The surface that the binder covered on bacterial dephospho-CoA kinase centered on a helix bearing exposed hydrophobic side chains beside several acidic ones. The binder, a 63-residue miniprotein, lay against it with its first and third helices.

Target sequence: MTISPVIPVCRLCGAEVTVSNTCSTGEIIVINGTCGSGKSTVAEILQDKGYLAIDGDCVIQSVRHKKGIKQYQWDELINEIACEIDILSLFGESFVLSHMILPGDLEKFIEIFKARNLRYKFILLKPEYQTAVARCQTRTCHTSITPEEWIKHFYDLLVYDNDNVDIVDNTNMTAYETAEAILTLPCRRNEK

Starting binder: QISREELQRMVSELAMVVYRLRRAAGTPEAAAADEEARREMRELMKKYPDERVTSVIQLFLDQ

The predicted pose of the binder on its target:
């Protein structure tokens, strides 16, 4: 279940209330992928280019801390992300969401973006499998290491039948080159 | 002026306040949750005194 948007609206014109003359319809770049795909590094580069960030792992920690829940509940995570999106939209900023989104949840995020009239890109970073494993193993500490069987599980699971997902094979690309490729892709709207 | 890191922290903090308020809607706790959310929002305005931030938070308080 998604939470309906709570965005203050001008009673005279119906427009979203903003705090900046430079506010326009923002965009969201969603960077999806397994461990080792480069999601976090690409998101950092986009932040350097002016995007605000929503890190799905940070949202999970916030929900667990406030609720005392050791395991996140998926609906609460999606609803909390929707609240962050509502607030960011009031600032008129563009932002990047770094999060692994399962195929069954894709439409829930499209609903969130549609309700807020956001332009969006859904990016799946999908390097060759061996590259993803190698990158994951060289970056993970022992206590947070993602077992290879989990990398394979999600690598095989992140398959989409939907035209809304752009797949980027970054096997032979730097994180900077990957970010630039993402920026050149057209945004989508799920209008109607 | 607020840094982008401060803005991201403020967004996360305010989002949790808004989330708790939305979850309480339609329950016997709704009035108490609203009162607590307003208190927390005023504290956030003090913590993040940037004009953009306080203007956005004030929109929620004016509801």
């Amino acid at each position: 279940m998604t939470i309906s948007p709570v965005i203050p609206v001008c009673r005279l014109c119906g427009a979203e209330v903003t705090v900046s003359n430079t506010c326009s319809t923002g965009e969201i770049i969603v960077i999806n992928g397994t461990c080792g795909s480069g999601k976090s590094t690409v998101a950092e580069i986009l932040q350097d280019k002016g995007y605000l960030a929503i890190d799905g792992d940070c949202v999970i920690q916030s929900v667990r801390h406030k609720k005392g829940i050791k395991q996140y509940q998926w609906d609460e995570l999606i609803n909390e992300i929707a609240c962050e999106i509502d607030i960011l939209s009031l600032f008129g900023e563009s932002f990047v969401l770094s999060h692994m989104i399962l195929p069954g949840d894709l439409e829930k995020f499209i609903e969130i973006f549609k309700a807020r009239n956001l332009r969006y890109k859904f990016i799946l970073l999908k390097p060759e499998y061996q590259t993803a494993v190698a990158r994951c193993q060289t970056r993970t500490c022992h206590t947070s290491i993602t077992p290879e069987e989990w990398i394979k599980h999600f690598y095989d699971l992140l398959v989409y039948d939907n035209d809304n997902v752009d797949i980027v094979d970054n096997t032979n690309m730097t994180a900077y080159e990957t970010a630039e490729a993402i920026l050149t892709l057209p945004c989508r709207r799920n209008e109607k | 002026q607020i840094s982008r890191e401060e803005l991201q922290r403020m967004v996360s903090e305010l989002a949790m306040v808004v989330y708790r308020l939305r979850r309480a809607a339609g329950t016997p706790e709704a009035a108490a949750a609203d009162e607590e959310a307003r208190r927390e929002m005023r504290e956030l305005m003090k913590k993040y005194p940037d004009e953009r931030v306080t203007s956005v938070i004030q929109l929620f308080l004016d509801q």

Every structure and outcome here was computed, and none rests on a binding measurement. Each step made two replacements in the template, meaning the best design up to that point.

The first step was Q8→R with A15→K. Binder Q8 had touched target L52 and hydrogen-bonded to the backbone of A53, while A15 sat against C83 and E84. Versus the template, the variant was predicted to be a far weaker binder. It had no reliable pose, perhaps because lysine needed more room than alanine's site offered.

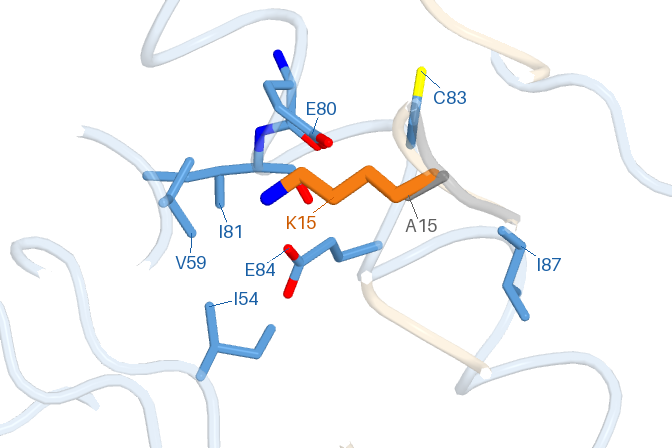
A15→K overlaid on the earlier pose near C83 and E84, with the old side chain gray, the new one orange and target residues blue. Only one of the repeated predictions is pictured each time, with dashes for its possible hydrogen bonds; some don't hold up in repeat predictions, and the text doesn't count them.

Next came M16→K and V53→Y. Binder M16 had contacted target V63 and E80, and V53 had touched F91. The computed verdict on binding: greatly improved, making this variant the template. K16 kept no steady contact, whereas Y53 retained F91 and added a hydrogen bond to target E93. The pose shifted, and binder R52 lost its salt bridge to E93. Tyrosine, both aromatic and polar, may have suited this edge, though its effect was not isolated.

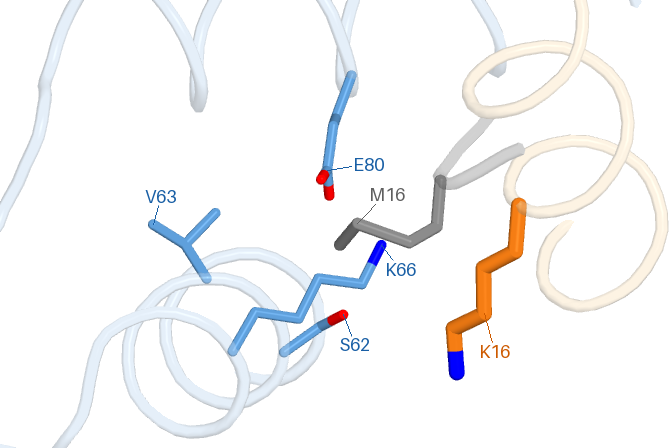
M16→K near target V63 and E80.

The third step paired V11→Y with R22→F. Binder V11 had nestled among target I87, L88 and F91; R22 had touched C83 and formed a salt bridge with D86, close to the like-charged R116. With these replacements, predicted binding appeared sharply diminished. No dependable pose emerged. Tyrosine may have crowded the hydrophobic patch, and phenylalanine could not supply the salt bridge.

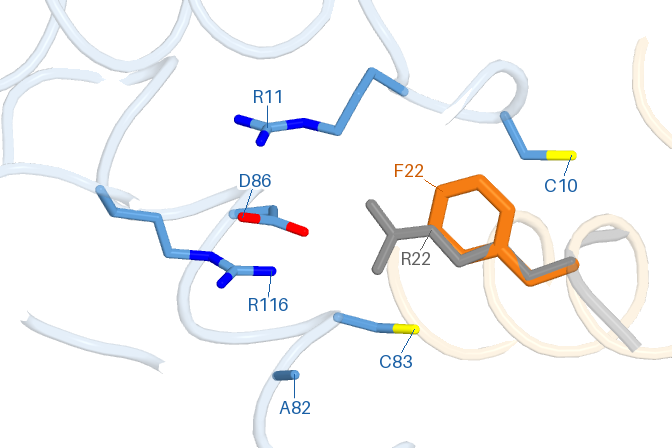
R22→F overlaid on the earlier pose near target C83, D86 and R116.

L14→F and Q63→N followed. Binder L14 had rested on target I87, and Q63, in a loop, only grazed C13. The variant was expected to bind far more weakly than the template. Its placement was uncertain, possibly because the rigid ring fitted poorly against I87.

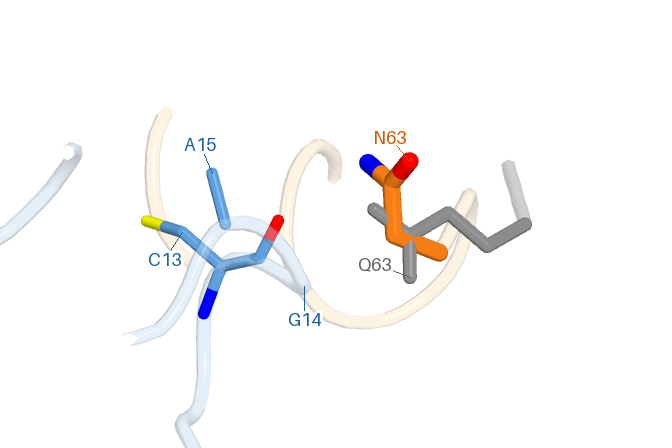
Q63→N overlaid on the earlier pose near target C13.

The fifth step combined Y19→R and Y53→T. Binder Y19 had lain across target N79, E80 and C83, while Y53 engaged F91 and E93. The modelled verdict on binding: much worsened. In a shifted pose, R19 formed salt bridges with E80 and E84, and binder R52 regained E93, but T53 scarcely reached F91. The new charge pairs apparently could not make up for two lost rings.

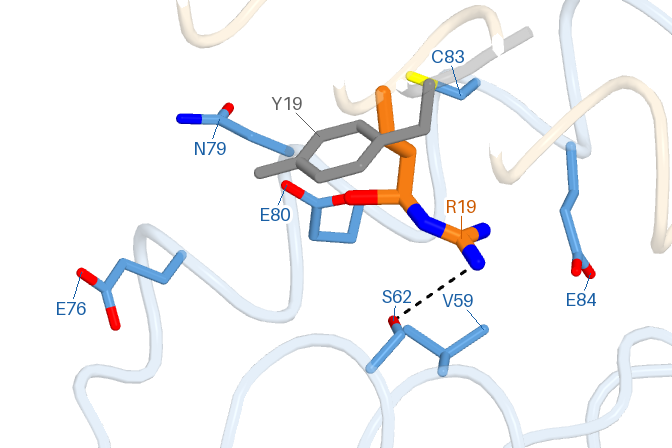
Y19→R near target E80, C83 and E84.

Then came Y19→H, at the same site, with V56→L, whose valine had touched target F91. In their presence, predicted binding appeared essentially unaffected, and the template stayed. The pose moved: H19 kept N79 and C83 but lost E80, while L56 reached both L90 and F91. Either both conservative changes were tolerated or their effects cancelled.

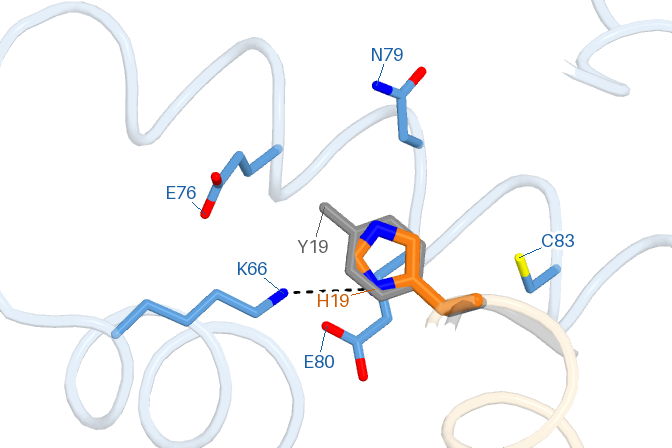
Y19→H near target N79, E80 and C83.

The seventh step was R4→W with R22→P. Binder R4 had hydrogen-bonded to the backbone of target G50, and R22 had paired with D86. Against the template, this was modelled as a far weaker binder. No trustworthy pose was found. Proline lacks a backbone NH, so it may have disrupted the first helix besides removing the salt bridge.

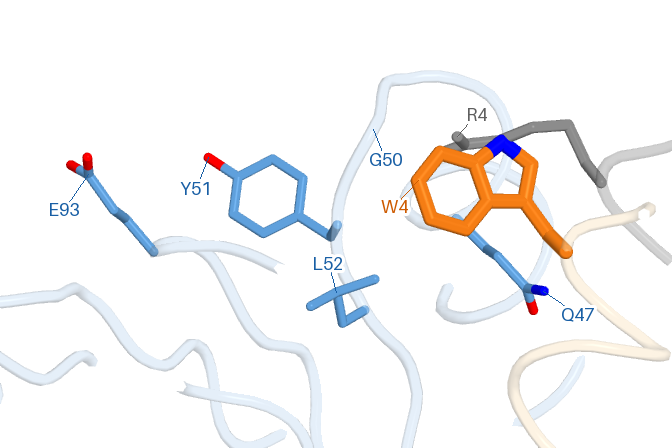
R4→W near target G50 and L52.

R4→W was then paired with V18→S, removing the G50-bonding arginine and a valine that had rested on target C83. The predicted verdict on binding: much worsened. The pose was unresolved. Tryptophan was common to this step and the previous one, but its partners could also have explained both losses.

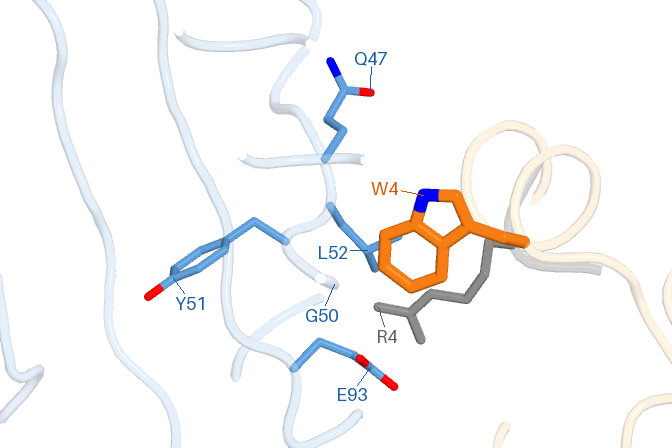
R4→W overlaid on the earlier pose near target Q47 and G50.

The ninth step joined S12→D and F60→A. Binder S12 had brushed target E84, and F60 had leaned on L12 and C13. With both present, computed binding appeared greatly diminished. The model gave no clear placement. Aspartate may have repelled E84, while alanine gave up a broad hydrophobic surface.

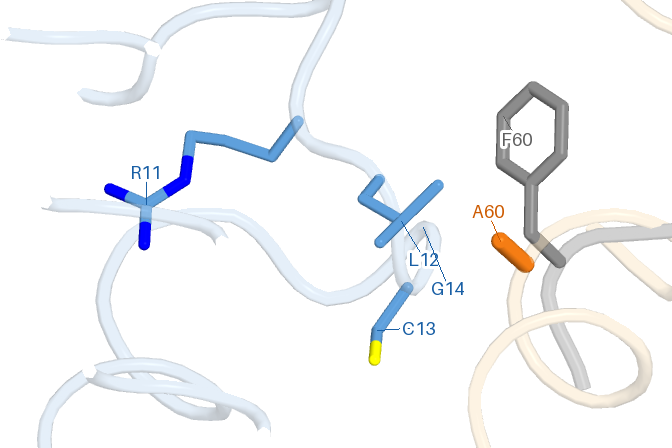
F60→A overlaid on the earlier pose near target L12 and C13.

L14→E and Y53→A replaced the binder residues touching target I87 and the F91/E93 pair, respectively. This variant was predicted to bind far less well than the template. It lacked a credible pose. Burying a carboxylate against isoleucine was probably costly, and alanine could not reproduce tyrosine's hydrogen bond.

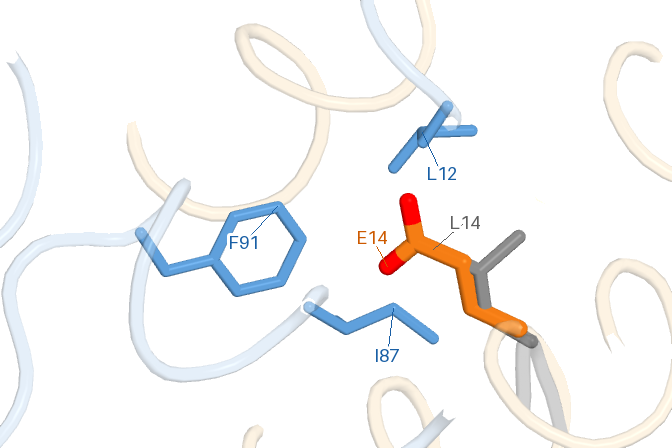
L14→E overlaid on the earlier pose near target I87 and F91.

The eleventh step was L7→R with Y19→T. Binder L7 had contacted target L52, F91 and E93, and Y19 had spanned N79, E80 and C83. The computed verdict on binding: greatly worsened. No firm pose resulted. Arginine put charge beside hydrophobic groups, and threonine, short and a poor helix former, may have left tyrosine's site uncovered.

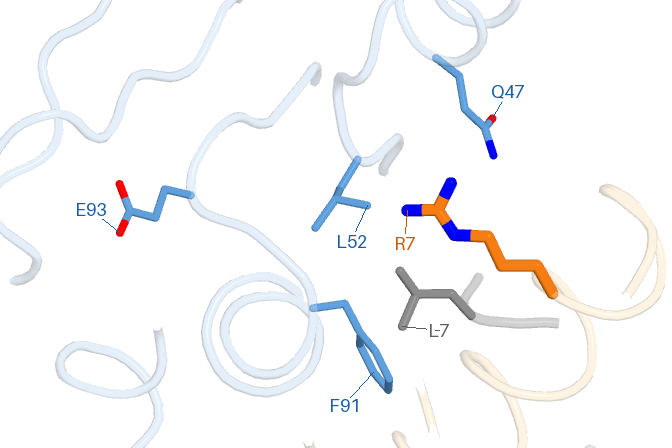
L7→R near target L52, F91 and E93.

R23→D came with Y53→H. Binder R23 had been near the like-charged target K66, and Y53 had held F91 and E93. In their presence, predicted binding appeared diminished. After a pose shift, D23 found no lasting partner, while H53 barely met F91 and lacked the E93 bond. The smaller ring may have lost more than the charge reversal could offer.

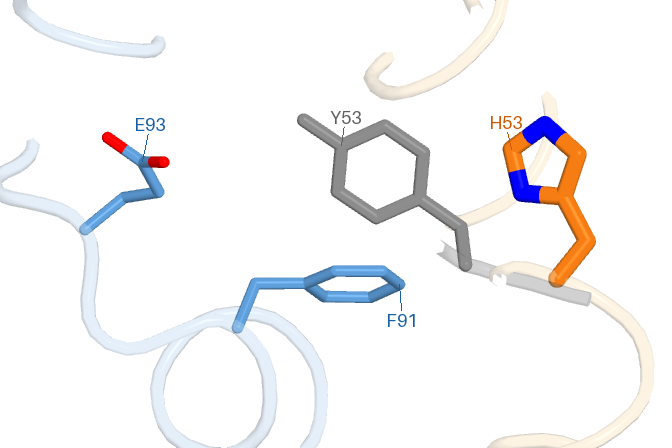
Y53→H near target F91 and E93.

The thirteenth step combined R4→Y and Q63→K, at the binder positions that had bonded to target G50 and grazed C13. Relative to the template, much weaker binding was predicted. Neither new residue made steady contact, and in the altered pose binder Q8 left A53 and V18 left C83. The arginine may have helped hold the first helix in place.

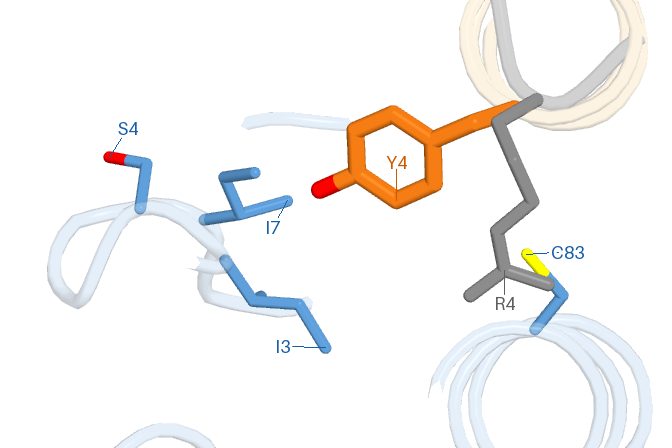
R4→Y with the old binder overlaid on the new pose, near target I3, S4 and I7.

L7→M and V18→A changed the binder leucine beside target L52, F91 and E93, and the valine on C83. The modelled verdict on binding: much worsened. No convincing pose remained. Both replacements were nonpolar, suggesting that shape and size mattered as well as hydrophobicity.

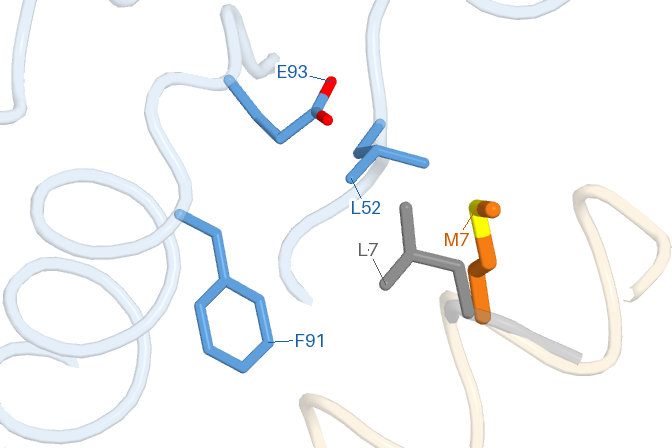
L7→M overlaid on the earlier pose near target L52 and F91.

V18→S and Y19→R altered adjacent binder residues that had both touched target C83, with Y19 also covering N79 and E80. With this pair, computed binding appeared strongly diminished. The pose shifted, S18 made only glancing contacts, and binder M10 lost F91. R19 again formed a salt bridge with E80, which seemingly did not compensate for the poorer packing.

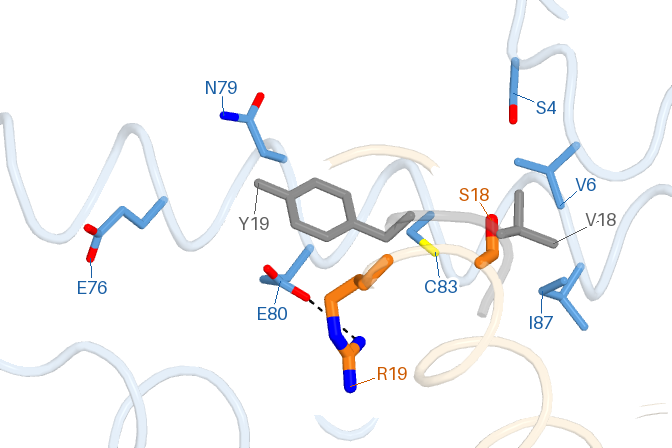
V18→S and Y19→R near target E80, C83 and I87.

The sixteenth step was V11→T with L59→V. Binder V11 had touched target I87, L88 and F91, while L59 had no consistent contact. Versus the template, the variant was predicted to be the stronger binder, and it was adopted. In the adjusted pose, T11 kept I87 and L88 and exchanged F91 for E84, V59 met L90, and binder L7 gained L88. Threonine, shaped like valine but polar, may have suited this border between hydrophobic and acidic surface, though V59 could equally have contributed.

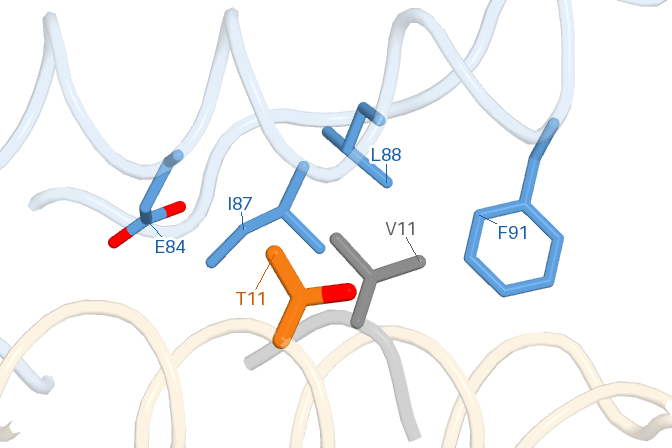
V11→T near target E84, I87, L88 and F91.

This was the best design overall, carrying V11→T, M16→K, V53→Y and L59→V, and its predicted binding far exceeded that of the start.

Final binder: QISREELQRMTSELAKVVYRLRRAAGTPEAAAADEEARREMRELMKKYPDERYTSVIQVFLDQ

Its interface was modelled with confidence. Binder R4 now formed a salt bridge with target D48, and R23 one with E76. Y53 was no longer among the contacts, so its E93 bond could not by itself explain the final advantage.

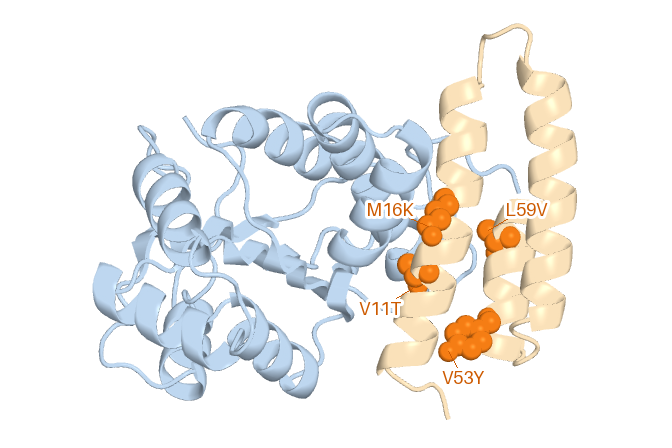
The final complex, with the target pale blue, the binder pale orange and side chains that differ from the start as orange spheres.

The predictions favored close, mostly nonpolar coverage of target C83, I87, L88, L90 and F91. In the binder this meant leucines at 7 and 14, methionine at 10, a compact threonine at 11, alanine at 15, valines at 18, 56 and 59, and phenylalanine at 60. Around that core, they favored a ring at 19, tyrosine at 53, and arginines at 4 and 22 facing target D48 and D86. They disfavored pairs that put bulk or charge into the core, shrank V18 or F60, or traded Y19 for arginine despite its salt bridges. Because replacements always came in pairs, each single-position preference remained an inference.